Scientist: The target is a bacterial DUF4177 domain-containing protein, or possibly one domain of it: MNRSLGYLGYLDPPLREPVQPPIVYVRDELVWAYKQLARNLAKEDAPTEAELNALGADGWELTAIFTDSPFVYFYFKRLADSDGN

The starting binder is an antibody Fv: VH: QVQLVESGPALVKPTQTLTLTCSFSGFSFERDGGMASWIRQPPGKALEWLALIAYNDMKYYSSSLKTRLTISKDTSKSQVVLTMTNMDPVDTATYYCARTRFDFEAIAYYFDLWGRGTLVTVSS VL: QPVLTQPPSASGTPGQRVTISCSGSSSKNAFGGASWYQQVPGTAPKLLIYGNNKRPSGVPDRFSGSKSATSASLAISGLQSEDEADYYCAAAYLNTTIILVFGGGTKLTVL

Modelled complex:
């Protein structure tokens, strides 16, 4: 199934019919990779704008922040590479 | 295998504009993703980073040279281009393109693959 | 302009352990993780260490890296004659924008 996070124009999509492939390259799959950045604010600072931009330049989108003082957890996602490119 | 090849070598007169192209072989920005940097090294001197073009087409430049530099990419040709204006004899150096990677844990950039380098001579 | 400082030279005899330091001009943690490069004269640099202490495939485990708050270190154990080269550290300065910085380089002589 196509997802609009997608590639369907730029990214935006009509559905693509597969050419009888033995494997999945005909249809893109939207698979999310996730990473967590944890900071102990008693000992360190939260990420700066420049640090966030470095993560964004590598394709990581900040999606959620969870605070459990003194800890803050930052959750990032990115489209998985390889077959999900 | 991924390979990087800089255009050149080049002989440029003072005040002219330098254009360098880095061609990626066995690699596609469009399919494989990636970031690229330009780095130079004057004869007998240290490496100097010039510019980075990132995944999201964000561009970053050396603070001392940013008014003279433009970096761009052509994903359809697997190429990265550097333009440097107002060349001067002190800009004579070997210019490298390098594939740039990011390490999430260390919030760190690194250059895991380098071209052979191209000599740019600016003669007065 | 952010600066990474390395000793201009280092030396050792075969079999010894040599360390090369890399320190930021700022006393605070504006630099991201360090990477290290070997350059044999007349050739392009080669990645030895990234993310402070990680080795890419094909780099011998006698090369190691570490980092403290504002300083990074490359260690070469079991020094060999082919280790004679220039060594550079690099890191991103991540204060208000992203600026990548190389150290001045260290010429390693194997005696």
């Amino acid at each position: 199934m196509n997802r609009s996070l997608g590639y369907l124009g730029y990214l935006d999509p009509p559905l693509r019919e597969p050419v009888q492939p033995p494997i999945v390259y005909v249809r893109d799959e939207l698979v999310w990779a996730y990473k967590q950045l944890a900071r102990n604010l008693a000992k360190e600072d939260a990420p700066t704008e420049a640090e966030l931009n470095a993560l964004g330049a590598d394709g990581w989108e900040l999606t959620a922040i969870f605070t459990d003082s003194p800890f803050v957890y930052f959750y990032f996602k990115r489209l998985a590479d390889s077959d999900g490119n | 295998q991924v390979q990087l090849v800089e255009s050149g070598p080049a002989l440029v007169k003072p005040t002219q504009t330098l254009t360098l192209t880095c061609s990626f072989s066995g690699f596609s920005f469009e399919r494989d993703g990636g970031m690229a940097s330009w780095i130079r090294q004057p004869p007998g001197k240290a490496l100097e980073w010039l510019a980075l073009i990132a995944y999201n087409d964000m561009k970053y430049y050396s603070s001392s040279l940013k008014t003279r530099l433009t970096i761009s990419k052509d994903t359809s040709k697997s190429q990265v281009v550097l333009t440097m204006t107002n060349m001067d004899p002190v800009d004579t150096a070997t210019y490298y393109c390098a594939r740039t990677r990011f390490d999430f844990e260390a919030i760190a950039y690194y250059f895991d693959l380098w071209g052979r380098g191209t000599l740019v001579t600016v003669s007065s | 302009q952010p600066v990474l400082t390395q000793p201009p030279s280092a030396s050792g005899t075969p079999g010894q352990r040599v360390t090369i330091s890399c320190s930021g001009s700022s006393s605070k943690n504006a630099f991201g993780g360090a990477s290290w490069y070997q350059q044999v004269p007349g050739t392009a640099p080669k990645l030895l260490i990234y993310g402070n202490n990680k080795r890419p495939s094909g780099v011998p485990d006698r090369f190691s890296g570490s980092k403290s708050a504002t300083s990074a270190s490359l260690a070469i154990s079991g020094l060999q004659s082919e280790d004679e080269a220039d060594y550079y550290c690099a890191a991103a300065y991540l204060n208000t924008t992203i600026i990548l910085v190389f150290g001045g380089g260290t010429k390693l002589t194997v005696l």

Where does it sit?

Colleague: Mainly on a target helix running from Ala50 to Asp58, and on neighbouring strands. HC Phe102, Phe104, Ile107 and Tyr109 come from CDR-H3, with CDR-H2 and CDR-L3 alongside. Binder residues carry HC or LC, for heavy or light chain, and are numbered sequentially along each chain; unprefixed residues are the target's. All structures and binding effects here are predicted, and none is measured.

Scientist: Is binding worse or better with HC Arg31→His?

Colleague: Neither; it is predicted to be about the same. This CDR-H1 arginine has no steady contact, and histidine only grazes Asp81, Ser82 and Asp83. The starting design remains the running best.

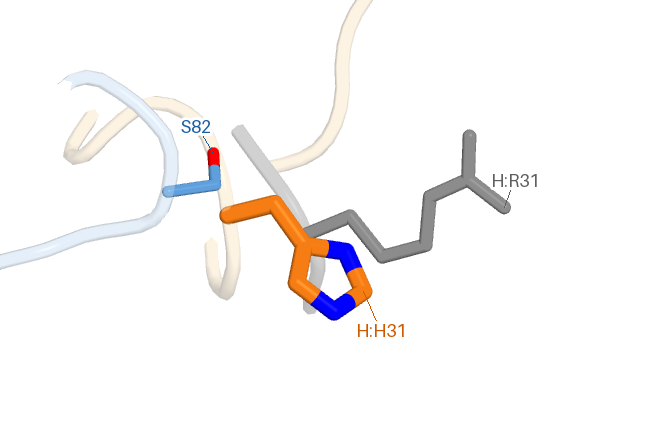
HC Arg31→His near Ser82, with the old binder laid onto the new pose; the old side chain is gray, the new one orange and the target blue. Dashes in these pictures mark polar contacts in a single prediction; the text follows the consensus of the predictions, so the two can differ.

Scientist: Does HC Tyr109→Phe make the association less stable?

Colleague: No, it is predicted to become far more stable, and this is now the running best. Tyrosine rests on Ala54, while phenylalanine also reaches Ala57. Alanine methyl groups offer a hydroxyl no partner, so a purely nonpolar ring probably suits them better.

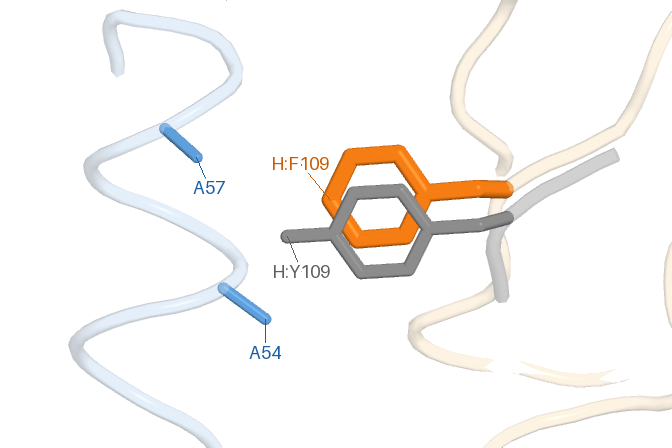
HC Tyr109→Phe beside Ala54 and Ala57.

Scientist: Would I regret ordering HC Tyr60→Thr with HC Ile107→Val?

Colleague: Probably; predicted binding gets worse, so neither stays. Threonine loses the CDR-H2 tyrosine's faint touch on Ala57, while valine still meets Glu51. HC Glu105 gains a salt bridge with Lys35, but HC Tyr55 and HC Phe109 lose their hold on Ala57. That may matter more, though neither replacement can be singled out.

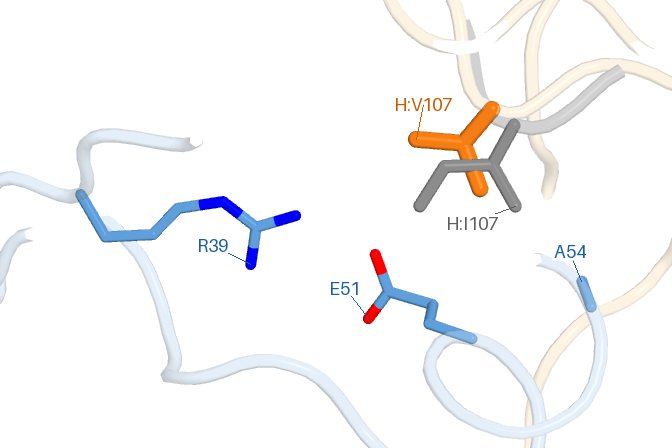
HC Ile107→Val with Arg39, Glu51 and Ala54.

Scientist: How does a candidate with HC Asp32→Met, HC Phe104→Ile and HC Ile107→Val compare with the running best?

Colleague: Its predicted affinity falls far short, so it is dropped. HC Phe104 lies against Lys35, Gln36, Leu37, Leu55, Trp60 and Phe76, whereas isoleucine reaches only the leucines. Methionine trades a hydrogen bond to Ser82 for packing against Asp81, valine keeps Glu51, and the binder shifts. An underfilled hydrophobic pocket is a plausible cause, but it isn't isolated.

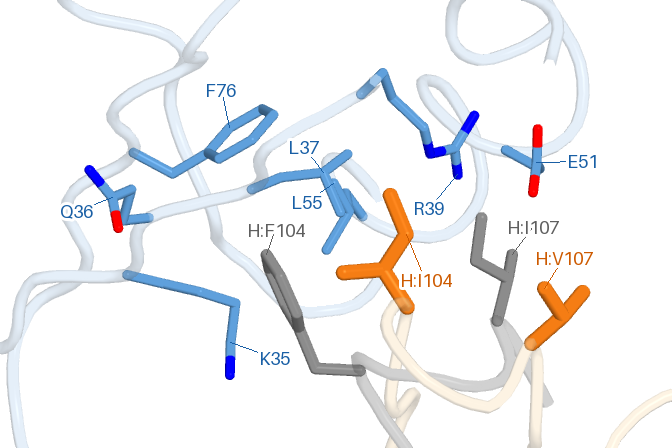
HC Phe104→Ile and HC Ile107→Val among Lys35, Leu37, Glu51, Leu55 and Phe76.

Scientist: What would you expect HC Met35→Gly with HC Phe109→Tyr to do to binding?

Colleague: Probably weaken it, so both are left behind. Glycine has no side chain to replace the CDR-H1 methionine's packing against Asp58. The restored tyrosine only brushes Ala54 and Ala57, and the binder shifts. That fits the earlier preference for phenylalanine, though glycine may contribute.

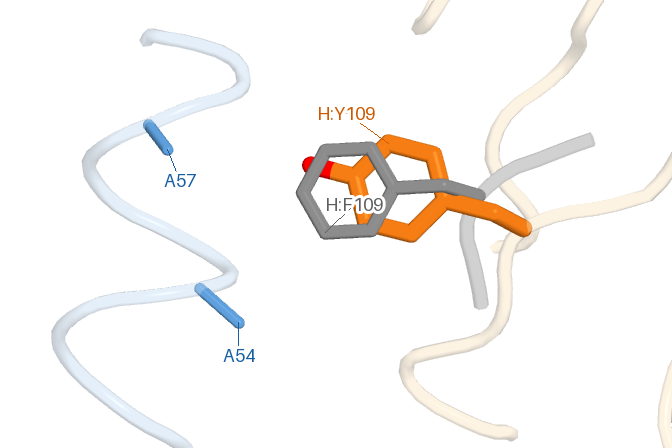
HC Phe109→Tyr beside Ala54 and Ala57.

Scientist: Is binding worse or better with HC Tyr55→Arg and LC Asn95→Ala?

Colleague: Better, by prediction, and the pair enters the running best. Arginine keeps tyrosine's backbone hydrogen bond with Ala57 and its packing against Asp58 and Arg78, but loses Gly59 and brings a positive charge near Arg78. In CDR-L3, alanine skims Ala50 just as asparagine does. These contacts don't explain the gain.

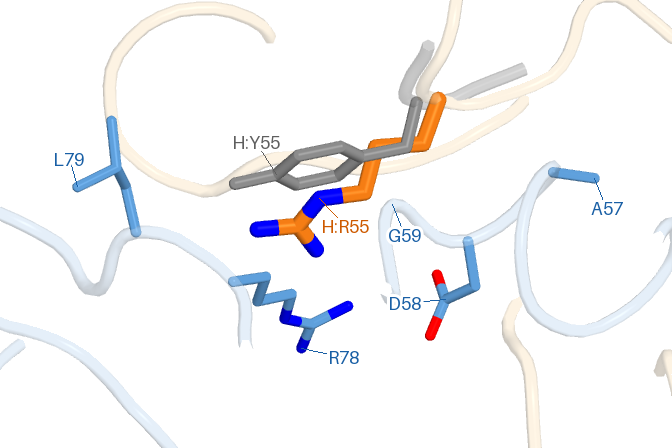
HC Tyr55→Arg with Ala57, Asp58, Gly59 and Arg78.

Scientist: Do HC Arg55→Lys, HC Phe104→Ile and HC Ile107→Glu together make the association less stable?

Colleague: Yes, far less stable in the prediction, and none is kept. Lysine adds a salt bridge with Asp58, and glutamate adds one with Arg39. But glutamate also sits against the like-charged Glu51, and isoleucine keeps only Lys35 and Leu55 from the ring's pocket. Repulsion and lost packing may outweigh the bridges.

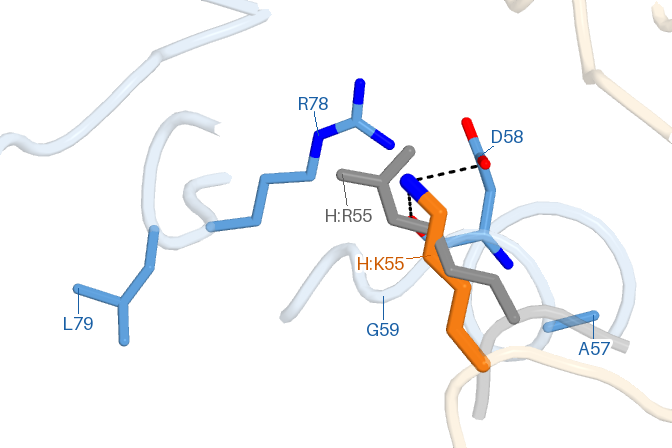
HC Arg55→Lys with Ala57, Asp58 and Arg78.

Scientist: Is HC Gly33→Arg something I'd regret ordering?

Colleague: Not really; predicted binding is about unchanged, and the running best stands. Neither residue makes a steady contact from this CDR-H1 position. HC Phe109 loses Ala57 without evident cost, suggesting that contact is dispensable.

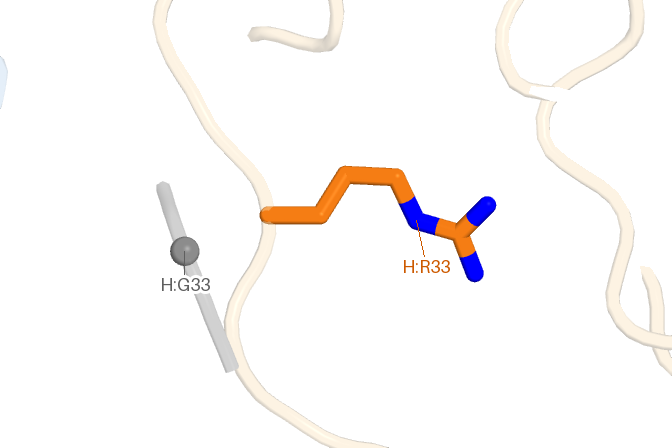
HC Gly33→Arg, with no target residue close enough to be drawn.

Scientist: How does HC Arg31→Met with HC Ala54→Glu compare with the running best?

Colleague: It falls far short in predicted affinity and is set aside. Beforehand, HC Arg31 grazes Asp81 and HC Ala54 nestles against Ala57. The candidate has no reliable placement, so its contacts are unknown. A larger, acidic side chain might fit poorly so near Asp58, but that is conjecture.

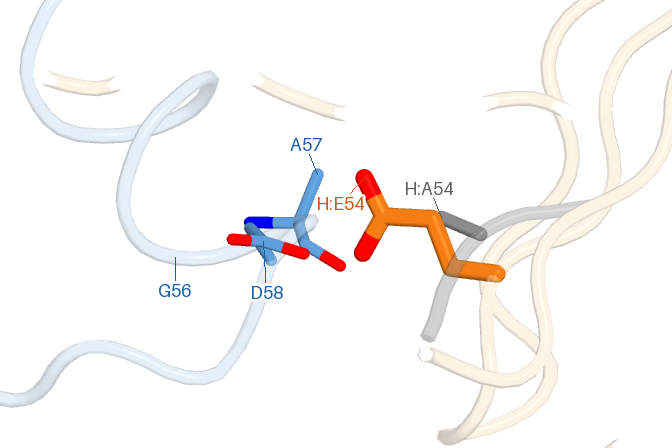
HC Ala54→Glu near Gly56, Ala57 and Asp58, with the variant laid onto the earlier design's pose.

Scientist: What would you expect from HC Phe102→Tyr with HC Phe109→Tyr?

Colleague: Probably much weaker binding, so both phenylalanines stay. HC Phe102 covers Ala54, Leu55 and Asp58, and HC Phe109 covers Ala54 and Ala57. With tyrosines, the binder's position is again uncertain. Burying hydroxyls against this largely nonpolar helix face could be costly.

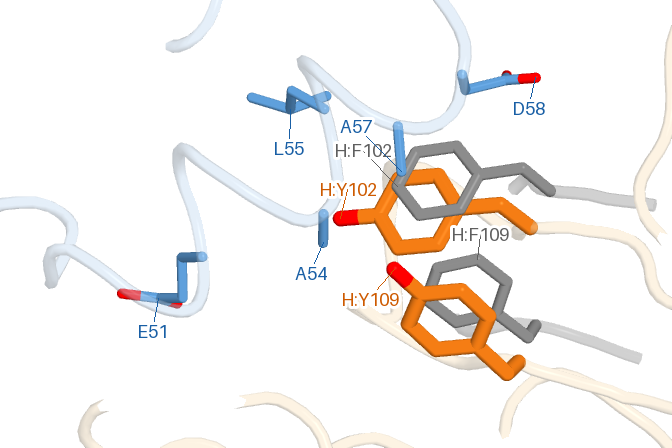
HC Phe102→Tyr and HC Phe109→Tyr with Ala54, Leu55, Ala57 and Asp58.

Scientist: Is binding worse or better with HC Ile107→Leu?

Colleague: Neither, according to the prediction, so the running best is unchanged. Leucine keeps isoleucine's contact with Glu51 and adds Leu55. Either hydrophobic shape seems to fit.

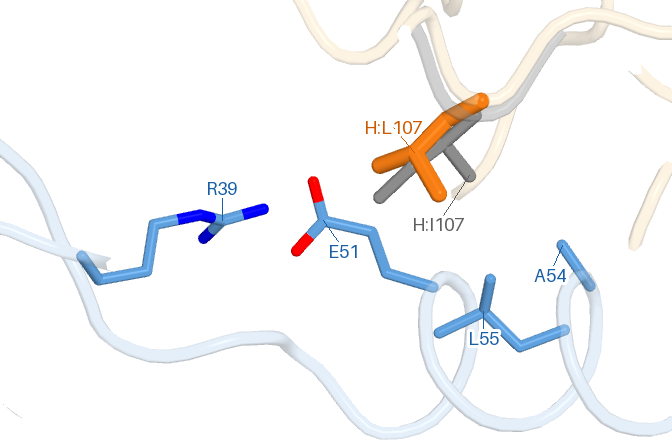
HC Ile107→Leu with Glu51 and Leu55.

Scientist: Does combining HC Gly33→Arg, HC Met35→Lys and HC Ile107→Leu make the association less stable?

Colleague: No, it is predicted to be more stable, and all three join the running best. Lysine preserves methionine's packing against Asp58 and adds a salt bridge to it. Where glycine touches nothing, arginine now pairs with Asp81, hydrogen-bonds to the backbones of Leu79 and Asn85, and lies against Arg78 despite their shared charge. Leucine meets Glu51 and Leu55. HC Arg55 gives up Ala57 and Asp58, while LC Leu94 gains a backbone hydrogen bond to Thr48.

Scientist: Is lysine responsible?

Colleague: Possibly, since the other two are each neutral alone. But lysine never appears alone, and arginine engages only in this combination, so they may cooperate.

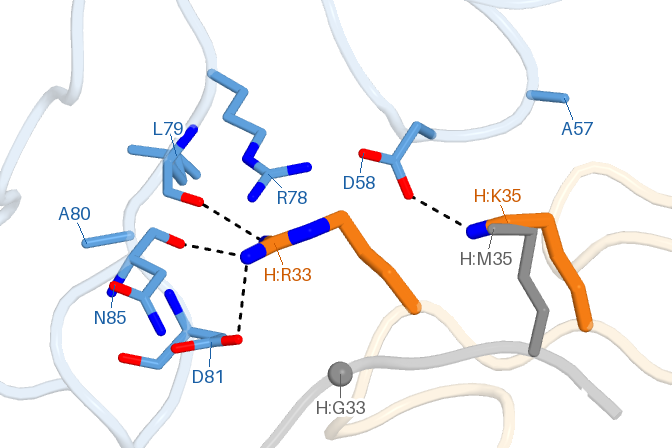
HC Gly33→Arg and HC Met35→Lys with Asp58, Arg78, Leu79, Asp81 and Asn85.

Scientist: Would I regret ordering HC Phe109→Ser?

Colleague: Probably; predicted binding gets far worse, so phenylalanine stays. Serine loses the ring's contact with Ala54, and LC Leu94 loses its bond to Thr48. A small polar side chain apparently cannot cover this spot.

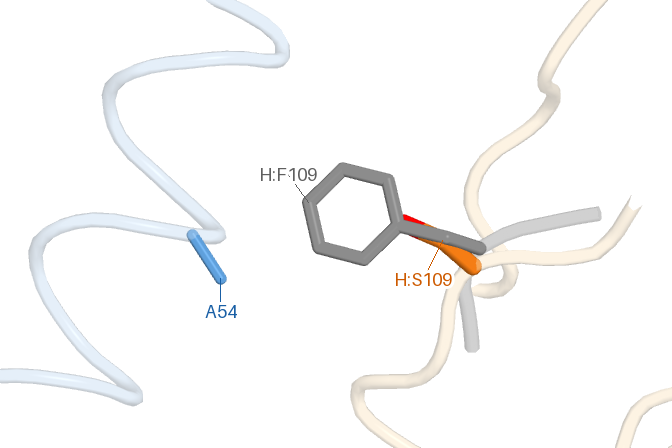
HC Phe109→Ser beside Ala54.

Scientist: How does HC Phe102→Met with HC Phe104→Tyr compare with the running best?

Colleague: It falls far below in predicted affinity, and neither is retained. Methionine holds Leu55 and Asp58 but loses Ala54. Tyrosine holds Lys35, Leu55 and Trp60 but loses Gln36, Leu37 and Phe76. Both seem to fit less snugly, though their shares of the loss are unknown.

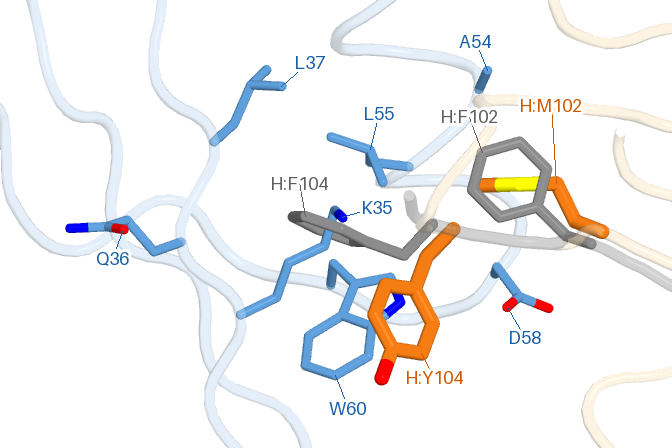
HC Phe102→Met and HC Phe104→Tyr among Lys35, Leu37, Ala54, Leu55, Asp58 and Trp60.

Scientist: What would you expect HC Asp32→Thr with HC Phe109→Gln to do?

Colleague: Probably weaken binding greatly, so the running best stands. Threonine brushes Asp81, where aspartate now has no steady contact. Glutamine hardly reaches Ala54, and CDR-L3 loses contacts with Thr48, Glu51 and Asn53. Given the serine result, I suspect the missing ring.

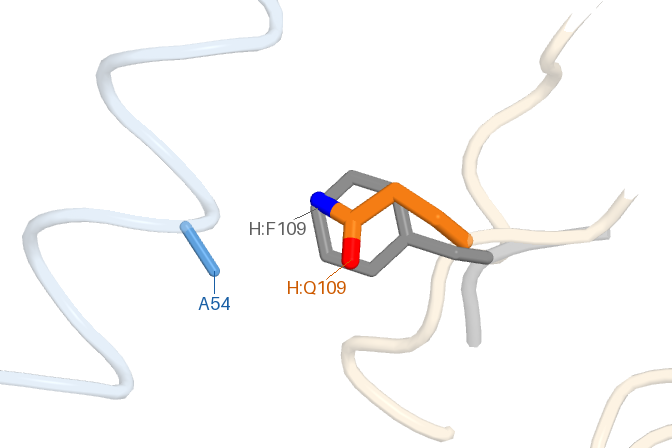
HC Phe109→Gln beside Ala54.

Scientist: Is binding worse or better with LC Leu94→Met?

Colleague: Neither; the prediction is about level, and leucine stays. Methionine keeps the packing against Ala50 and Glu51 and the bond to Thr48, which uses the binder's backbone. LC Ile98 loses Asn53 with no apparent penalty.

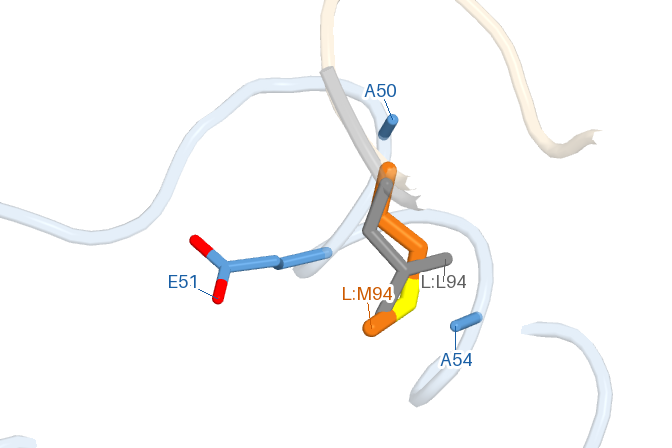
LC Leu94→Met with Ala50, Glu51 and Ala54.

Scientist: Which design is best overall?

Colleague: The one carrying HC Gly33→Arg, HC Met35→Lys, HC Tyr55→Arg, HC Ile107→Leu, HC Tyr109→Phe and LC Asn95→Ala. It has a confidently modelled interface and is predicted to bind far better than the start: VH: QVQLVESGPALVKPTQTLTLTCSFSGFSFERDRGKASWIRQPPGKALEWLALIARNDMKYYSSSLKTRLTISKDTSKSQVVLTMTNMDPVDTATYYCARTRFDFEALAFYFDLWGRGTLVTVSS VL: QPVLTQPPSASGTPGQRVTISCSGSSSKNAFGGASWYQQVPGTAPKLLIYGNNKRPSGVPDRFSGSKSATSASLAISGLQSEDEADYYCAAAYLATTIILVFGGGTKLTVL

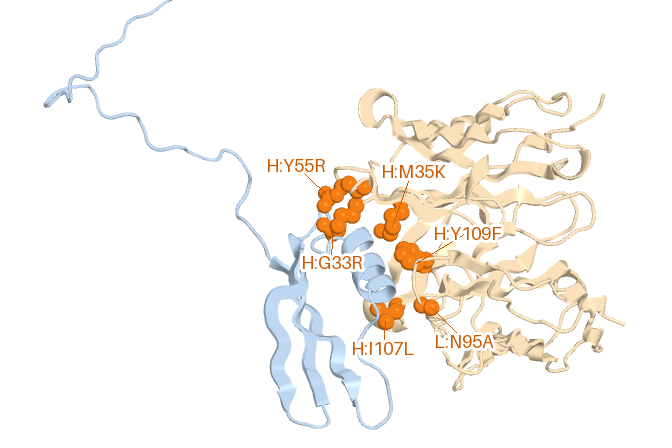
The final complex, with the target pale blue, the binder pale orange and side chains that differ from the start as orange spheres.

Scientist: What does this target want from a binder?

Colleague: The predictions favor a nonpolar centre. The clearest preference is phenylalanine at HC 109, over Ala54. They also favor keeping HC Phe102 against the helix and HC Phe104 in the pocket around Leu55, Trp60 and Phe76, though those change only alongside other replacements. HC 107 accepts leucine or isoleucine, and LC 94 leucine or methionine.

At the edge, they favor HC Arg33 and HC Lys35 together, facing Asp81 and Asp58. They disfavor smaller or more polar substitutes for the three rings and, less certainly, glutamate at HC 54 or HC 107. Added salt bridges do not rescue predicted binding in the candidate that gives up the pocket's ring.